# Tuning an antibody against YfiB, mutation by mutation

The target is YfiB, an outer-membrane lipoprotein of Pseudomonas aeruginosa: CQTKPPQTGLSAEQIAVLQEQGFELRDEGWEFGMSSKVLFGNNLDRLNPDSRNTLTKIARALLAVDIDKVRLEGHTDNYGDEGYNQKLSERRAESVAAVFREAGMPAANIEVRGLGMSKPVADNKTRAGRSENRRVAIIVPAE

The starting binder is an antibody Fv: VH: QVQLVQSGAEVKKPGASVKVSCKAFGYTLTDYGIHWVRQAPGQGLEWVGWIDGKSARTNYAQKFQGRVTMTRDTSISTAYMELSRLRSDDTAVYYCARTSTLVNGGAIWGQGTMVTVSS VL: DIQMTQSPSSVSASVGDRVTIACRASESVEINLNWYQQRPGKAPQLLIYAASYLQSGVPSRFSGSGSGTDFTLTINSLQPEDFATYYCQQYEDEPLTFGGGTKLEIK

The predicted pose of the binder on its target:
């Protein structure tokens, strides 16, 4: 079984970098989430300088090991209109995408999705849970 | 030219029900949520509840639970708020207000519907 | 429920004045706060969303600031059409709640 042809997907070096950067393996690939509060502070969809620097470092670390394809997913809590939440999450994910493009990731390899409130990771009945749901996720496929 | 046009003024007796309509023009009703807000004479604004654009999911302020129902008819682009078991302190102007892509709340408002509850 | 307290409840000012209106939340609402203007006999109109963002079509003499619990609406160079009542409204938590309003009157 271990003598099969090399599997398609991420190398051990690529996985090590993902783990070092704080990515965790989930159903759809390696995922790293950043809260909207950390990313945008007191701005609706404009990144603060510290988060911009962090995202640049992540993007460069990925590119250094030939990871040049990501999916960026915006998420909200369940307060407010579904259409409003979908559009806000899309704008926020696009702000992150801009940093990845500036760091050198090919635009064609960056997928942006605004998922609104459709994929909670915490209990929307609590304020702490809603805060955790307001996030942008960086996903590297584990193919 | 997005616009919300509400039904006309209503006079009701205590114990009755009222159903206020809010007709949407210039956009697809299911694209945005509708909030309902009331204002008693000489008073401030009070949130009654809302209905989600896509799902029609509703949430109501606790003081109206059991007395208010918010619905819509997408075939005629109209949202409704029905308030039952009316009391004199339900006398107010009732507004519908639409969200927008960046606004969670009243980006666009109807003209208001006066509901008077008197014996 | 998150309570919103506006101050002052009324203010007298002259055309050309700079006016500030305060809004305080009983707990953090981050930037999830709108400001509305309501002229007598009219529906409210949105001025500011997300604490500091100017709604399309609103004159640049209006501005909003603040985050967390303390927010300010500022009107620079007051105009005759600005005499109205102003409301803040939070949307961090349901039920959505409004401040009590600030009536801006001509001196």
């Amino acid at each position: 079984c271990q003598t099969k042809p090399p599997q398609t997907g991420l190398s051990a070096e690529q996985i090590a970098v993902l783990q070092e950067q704080g990515f965790e393996l989930r159903d759809e690939g390696w995922e790293f989430g950043m809260s909207s509060k950390v990313l945008f502070g007191n701005n609706l969809d404009r990144l603060n300088p510290d988060s911009r620097n962090t995202l640049t470092k992540i993007a460069r670390a990925l590119l250094a090991v030939d990871i040049d394809k990501v999916r960026l997913e915006g998420h909200t809590d369940n307060y407010g209109d579904e259409g409003y939440n979908q559009k806000l999450s899309e704008r926020r994910a696009e702000s992150v995408a801009a940093v990845f493009r500036e760091a050198g990731m090919p635009a064609a390899n960056i997928e942006v999705r605004g998922l609104g409130m459709s994929k909670p990771v915490a209990d929307n009945k609590t304020r702490a849970g809603r805060s955790e749901n307001r996030r942008v996720a960086i996903i590297v496929p584990a193919e | 030219q997005v616009q919300l046009v509400q039904s006309g003024a209503e006079v009701k007796k205590p114990g009755a029900s009222v159903k206020v309509s809010c007709k949407a023009f210039g956009y697809t009703l299911t694209d945005y949520g509708i909030h309902w807000v009331r204002q008693a004479p000489g008073q401030g604004l009070e949130w009654v509840g809302w209905i989600d654009g896509k799902s029609a999911r509703t949430n109501y302020a606790q003081k109206f639970q059991g007395r208010v129902t918010m619905t819509r008819d997408t075939s005629i682009s109209t949202a409704y708020m029905e308030l039952s078991r009316l009391r004199s302190d339900d006398t107010a102007v009732y507004y519908c207000a639409r969200t927008s892509t960046l606004v969670n709340g009243g980006a666009i408002w109807g003209q208001g519907t006066m509901v008077t509850v008197s014996s | 429920d998150i309570q919103m307290t506006q101050s002052p409840s009324s203010v007298s000012a002259s055309v050309g004045d700079r006016v500030t209106i305060a809004c305080r939340a009983s707990e953090s609402v981050e930037i999830n706060l709108n400001w509305y203007q309501q002229r007598p006999g009219k529906a409210p109109q949105l001025l500011i969303y997300a604490a500091s963002y100017l709604q399309s079509g609103v004159p640049s003499r209006f501005s909003g600031s603040g985050s967390g619990t303390d927010f300010t609406l500022t009107i620079n160079s007051l105009q005759p059409e600005d005499f109205a009542t102003y409301y803040c409204q939070q949307y961090e938590d349901e039920p959505l709640t409004f401040g009590g309003g600030t009536k801006l009157e001509i001196k």

Numbering runs sequentially along each chain, without a standard antibody scheme. Antibody residues are labelled heavy or light, and all others belong to YfiB. Every structure and binding outcome here comes from computation, not measurement.

In the starting model, the heavy chain gathers around the acidic pair D81 and E82 and reaches along a helix to Y84 and K87. The light chain covers the loop from N42 to L44, rests against Y79, and presents acidic side chains to R127, R130 and R134.

## Design 1: heavy T101→E / light E30→D

These mutations are predicted to make the antibody a more potent binder. In CDR-H3, heavy T101 only rests against K87. Glutamate keeps that contact, adds a salt bridge to the lysine, and hydrogen-bonds to R91 through its backbone. In CDR-L1, the shorter light D30 pairs with K37 instead of R134.

Both acids find positive partners, and this comparison cannot divide the credit. Both are carried forward in the best design so far.

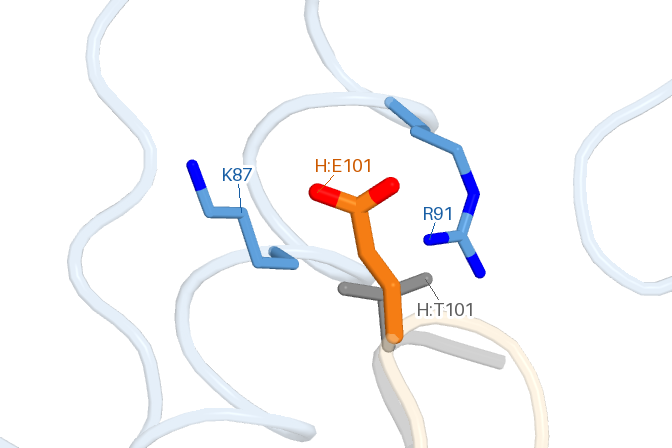
Heavy T101→E beside K87 and R91, with the old side chain in gray, the new one in orange and target residues in blue. Dashes in these pictures mark polar contacts in a single prediction; the discussion ignores those that don't recur across predictions.

## Design 2: heavy L102→Q / light Y53→I

This change hurts predicted binding. Light Y53, in CDR-L2, lies against L44 and hydrogen-bonds to its backbone. Isoleucine preserves the packing but has no hydroxyl for the bond. Heavy position 102, in CDR-H3, only grazes L44, Y84 and R91 with either side chain. The missing hydroxyl is a plausible cause, though glutamine may contribute. Both mutations are dropped.

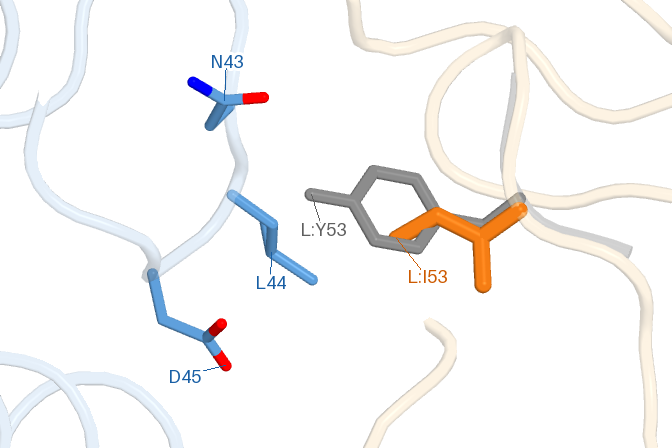
Light Y53→I with target residues N43, L44 and D45.

## Design 3: heavy K54→H / light E92→V

Following these mutations, the antibody is expected to bind more weakly. Histidine in CDR-H2 sits against E82 as lysine does, and light position 92, in CDR-L3, stays at the fringe of Y79 and R127. These contacts explain little. Each mutation does remove a charge opposite to that of a nearby target residue, so longer-range attraction may suffer. Neither is kept.

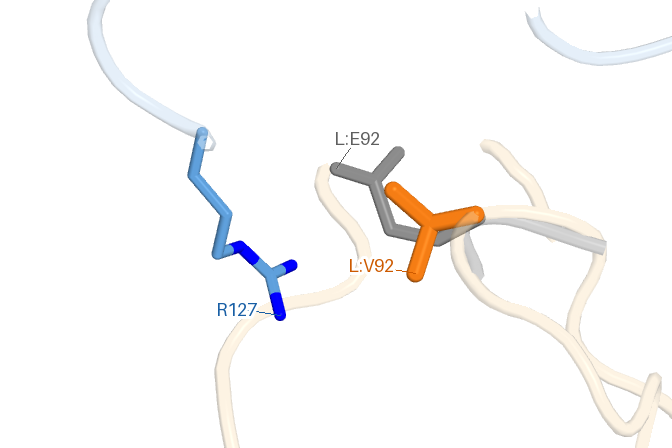
Light E92→V near target R127.

## Design 4: heavy Y32→R

Heavy Y32→R renders the antibody a less potent binder in the model. A positive charge near D81 looks attractive, but this CDR-H1 arginine merely brushes D81 and G83 without forming a salt bridge. Other contacts shift: heavy T99 gains a hydrogen bond to D81 while the backbone of heavy G53 loses its own. Arginine may disturb its neighbors without finding a partner, and tyrosine stays.

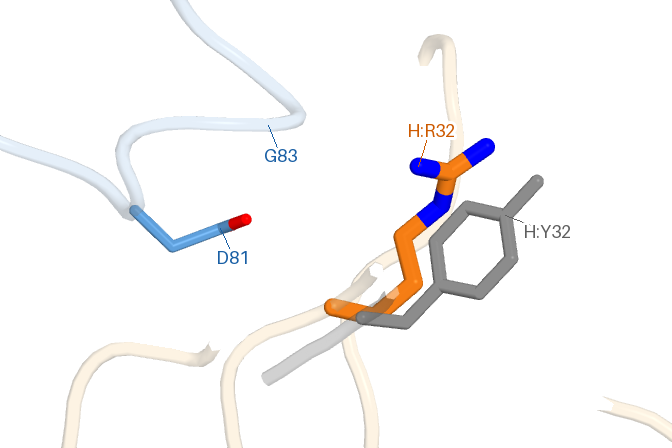
Heavy Y32→R with target residues D81 and G83.

## Design 5: heavy K54→S / light D93→P

This pair is computed to hurt binding. The antibody adopts a different pose, with heavy S54 meeting K37 and N42, whereas the lysine lies against E82. In CDR-L3, light D93 gives up its packing and hydrogen bond with Y79 and its salt bridge to R127, and proline makes no lasting contact. With the whole interface rearranged, neither mutation can be blamed alone. Both are discarded.

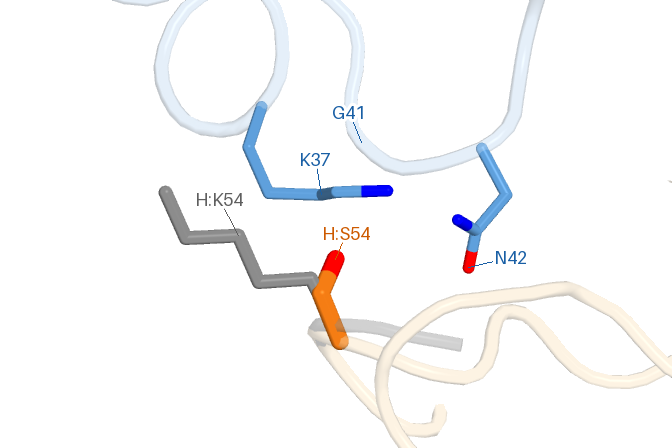
Heavy K54→S near target K37, G41 and N42, with the old binder laid onto the new pose.

## Design 6: heavy W50→S

After heavy W50→S, predicted binding is about as strong as before. The CDR-H2 tryptophan covers G80 and D81, while serine has no stable contact. Heavy R57 gains a hydrogen bond to the G80 backbone, which may compensate. Even a large interface residue can be dispensable, but with no gain the mutation is not kept.

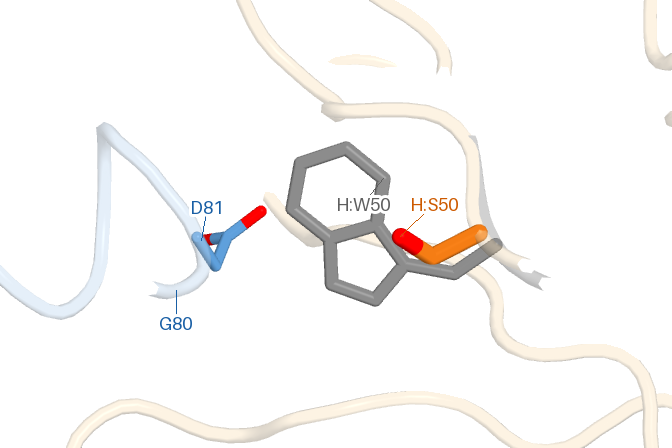
Heavy W50→S beside target G80 and D81.

## Design 7: heavy D52→S / heavy E101→T

These mutations leave the modelled binding neither clearly stronger nor weaker. Heavy D52, in CDR-H2, holds a negative charge close to D81 and E82. Serine removes that charge and hydrogen-bonds to E82, as does the backbone of heavy residues 53 to 55. Meanwhile, restoring heavy T101 sacrifices the salt bridge to K87. A gain and a loss may be cancelling. The best design so far is unchanged.

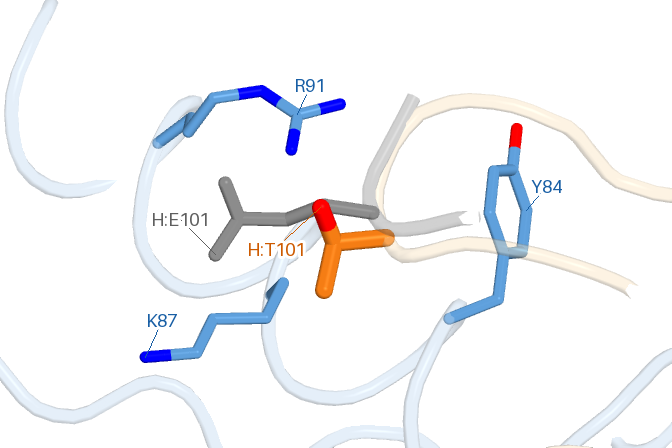
Heavy E101→T with target residues Y84, K87 and R91.

## Design 8: heavy L102→F

Heavy L102→F is roughly neutral for predicted binding. Phenylalanine settles against R91, which leucine hardly reaches, and heavy E101 gains a salt bridge to the same arginine. Aromatic rings often suit arginine's flat charged group, yet added contacts need not add up to an improvement. Leucine remains.

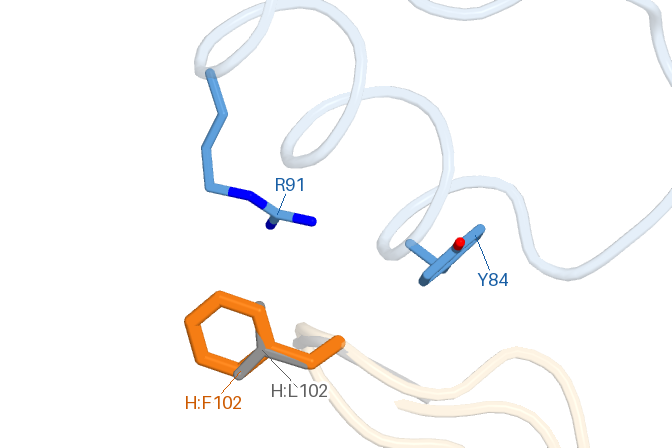
Heavy L102→F beside target Y84 and R91.

## Design 9: heavy D52→G / heavy E101→D / light D30→E

With these mutations, the antibody is predicted to bind more weakly. Heavy G52 sheds both the aspartate's unfavorable charge and its contacts with E82. Heavy D101 still pairs with K87 but loses the packing against it and the backbone bond to R91. Light E30 switches from K37 to R134. The shorter reach of heavy D101 is one possible cause, though it is not isolated here. None is carried forward.

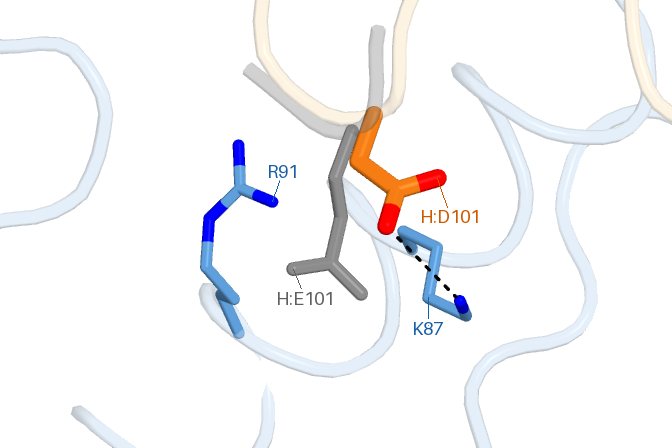
Heavy E101→D with target residues K87 and R91.

## Design 10: light D30→E

Alone, light D30→E leaves the antibody about equally potent in the prediction. Its salt bridge moves from K37 to R134, and either partner appears to serve. Because this undoes half of design 1 at no clear cost, heavy T101→E probably accounts for that earlier gain. Light D30 is retained.

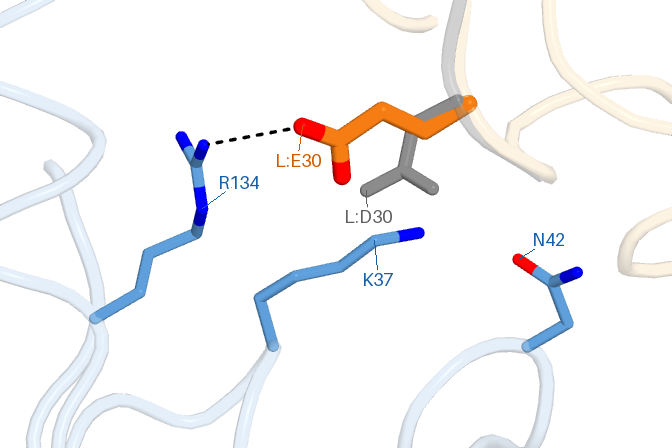
Light D30→E among target K37, N42 and R134.

## Design 11: heavy N104→D

Heavy N104→D hurts computed binding. This CDR-H3 residue stays against Y84 and even gains a hydrogen bond to the D81 backbone, while heavy G53 loses its bond to D81. Bringing another negative charge toward an acidic patch probably costs more than the new bond returns. Asparagine stays.

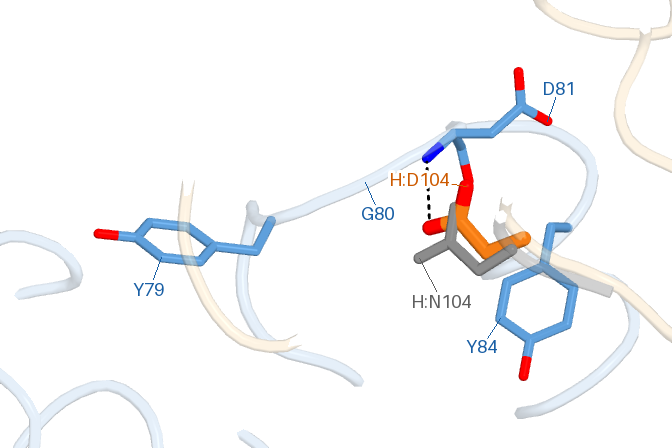
Heavy N104→D with target residues Y79, G80, D81 and Y84.

## Design 12: heavy D52→G / heavy T99→S / light L96→P

Following these mutations, the antibody is expected to bind more strongly. Glycine removes the acid beside D81 and E82. In CDR-H3, heavy S99 fits against D81, which threonine only skims in the best design so far. Light position 96, in CDR-L3, has no persistent target contact before or after.

Heavy Y32 now lies against D81 and G83, and heavy N104 bonds to the D81 backbone. The heavy G53 bond to D81 disappears here too, so it seems inessential. Less repulsion and smaller side chains may let the acidic patch settle in, but design 9 shows that heavy G52 guarantees no gain. All three mutations are carried forward.

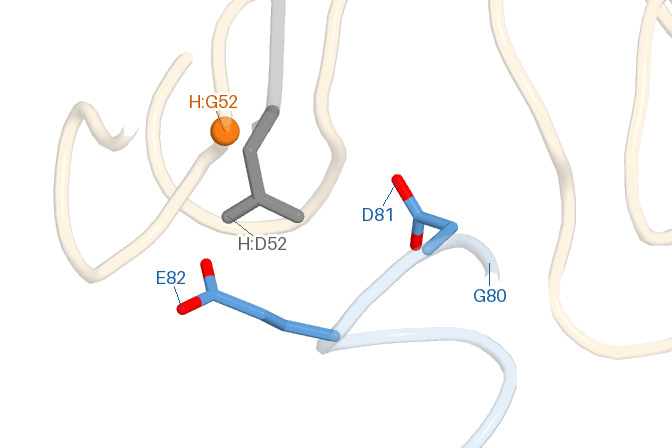
Heavy D52→G beside target G80, D81 and E82.

## Design 13: light D30→E

On this new background, light D30→E is again about neutral for predicted binding. The acid trades K37 for R134, light S67 loses its hydrogen bond to N42, and heavy L102 comes to rest on R91. The position seems to accept either length of acid, and aspartate is kept.

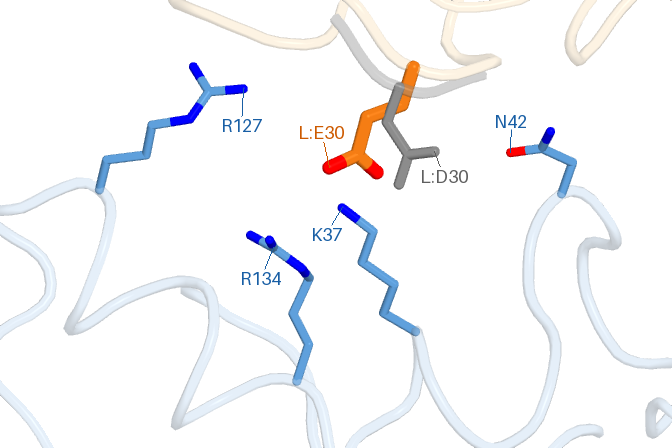
Light D30→E with target residues K37, N42, R127 and R134.

## Design 14: light P95→A

Light P95→A makes the antibody a more potent binder in the model. Neither residue holds a steady contact with YfiB. Light D93 actually lets go of Y79, and light D30 loses its packing against K37 while keeping the salt bridge, so the contacts do not explain the gain. Replacing a proline next to the new light P96 might relax CDR-L3. This becomes the best design so far.

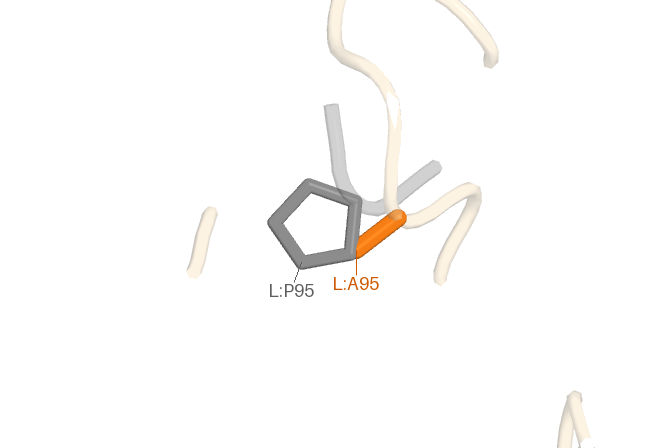
Light P95→A, with no target residue close enough to be drawn.

## Design 15: heavy E101→D / light D30→E

After these mutations, predicted binding is weaker. Light E30 makes its familiar switch to R134. Heavy E101 by now lacks its salt bridge, and aspartate reproduces the remaining packing against K87 and backbone bond to R91. Since light D30→E is neutral alone in designs 10 and 13, suspicion falls on heavy D101, although its contacts reveal no reason. Both mutations are dropped.

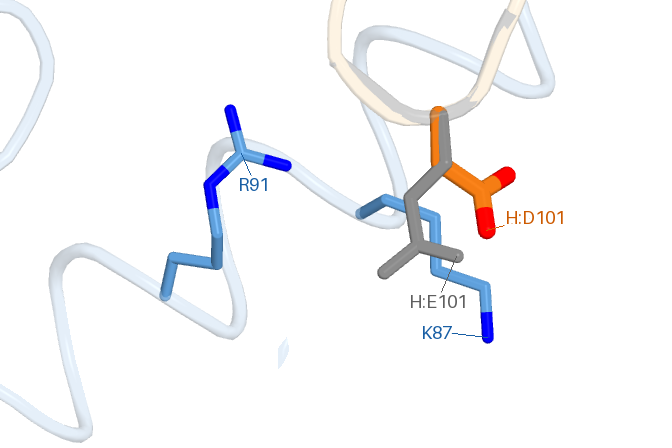
Heavy E101→D beside target K87 and R91.

## The resulting antibody

Design 14 is the best overall and is predicted to bind far better than the start. It carries heavy D52→G / T99→S / T101→E and light E30→D / P95→A / L96→P.

Its sequence is: VH: QVQLVQSGAEVKKPGASVKVSCKAFGYTLTDYGIHWVRQAPGQGLEWVGWIGGKSARTNYAQKFQGRVTMTRDTSISTAYMELSRLRSDDTAVYYCARSSELVNGGAIWGQGTMVTVSS VL: DIQMTQSPSSVSASVGDRVTIACRASESVDINLNWYQQRPGKAPQLLIYAASYLQSGVPSRFSGSGSGTDFTLTINSLQPEDFATYYCQQYEDEAPTFGGGTKLEIK

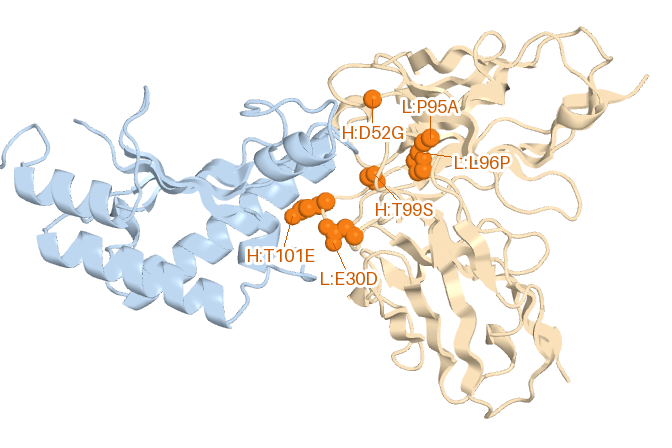
The final complex, with YfiB in pale blue, the antibody in pale orange and side chains that differ from the start as orange spheres.

## What YfiB wants from a binder

Around D81 and E82, the predictions favor close, uncharged partners. Heavy Y32, S99 and N104 supply packing, while heavy G33, K54, S55 and N104 supply hydrogen bonds, many through the backbone. Small residues at heavy 52 and 99 do well in combination with light P96. Avoid aspartate at heavy 104 and probably at heavy 52, as well as arginine at heavy 32.

Near the target's basic residues, the predictions favor acids: glutamate rather than aspartate at heavy 101 beside K87 and R91, light E27 and E92 facing R127, and either acid at light 30.

The loop from N42 to L44 is held by hydrophobic and aromatic side chains at light I31, Y49, A50 and Y53, with hydrogen bonds from light Y53 and S67. Keeping light Y53, light E92 and heavy K54 looks prudent, though each is replaced only alongside another mutation. Finally, the predictions favor alanine over proline at light 95 when light 96 is proline, so loop positions without target contacts also deserve attention.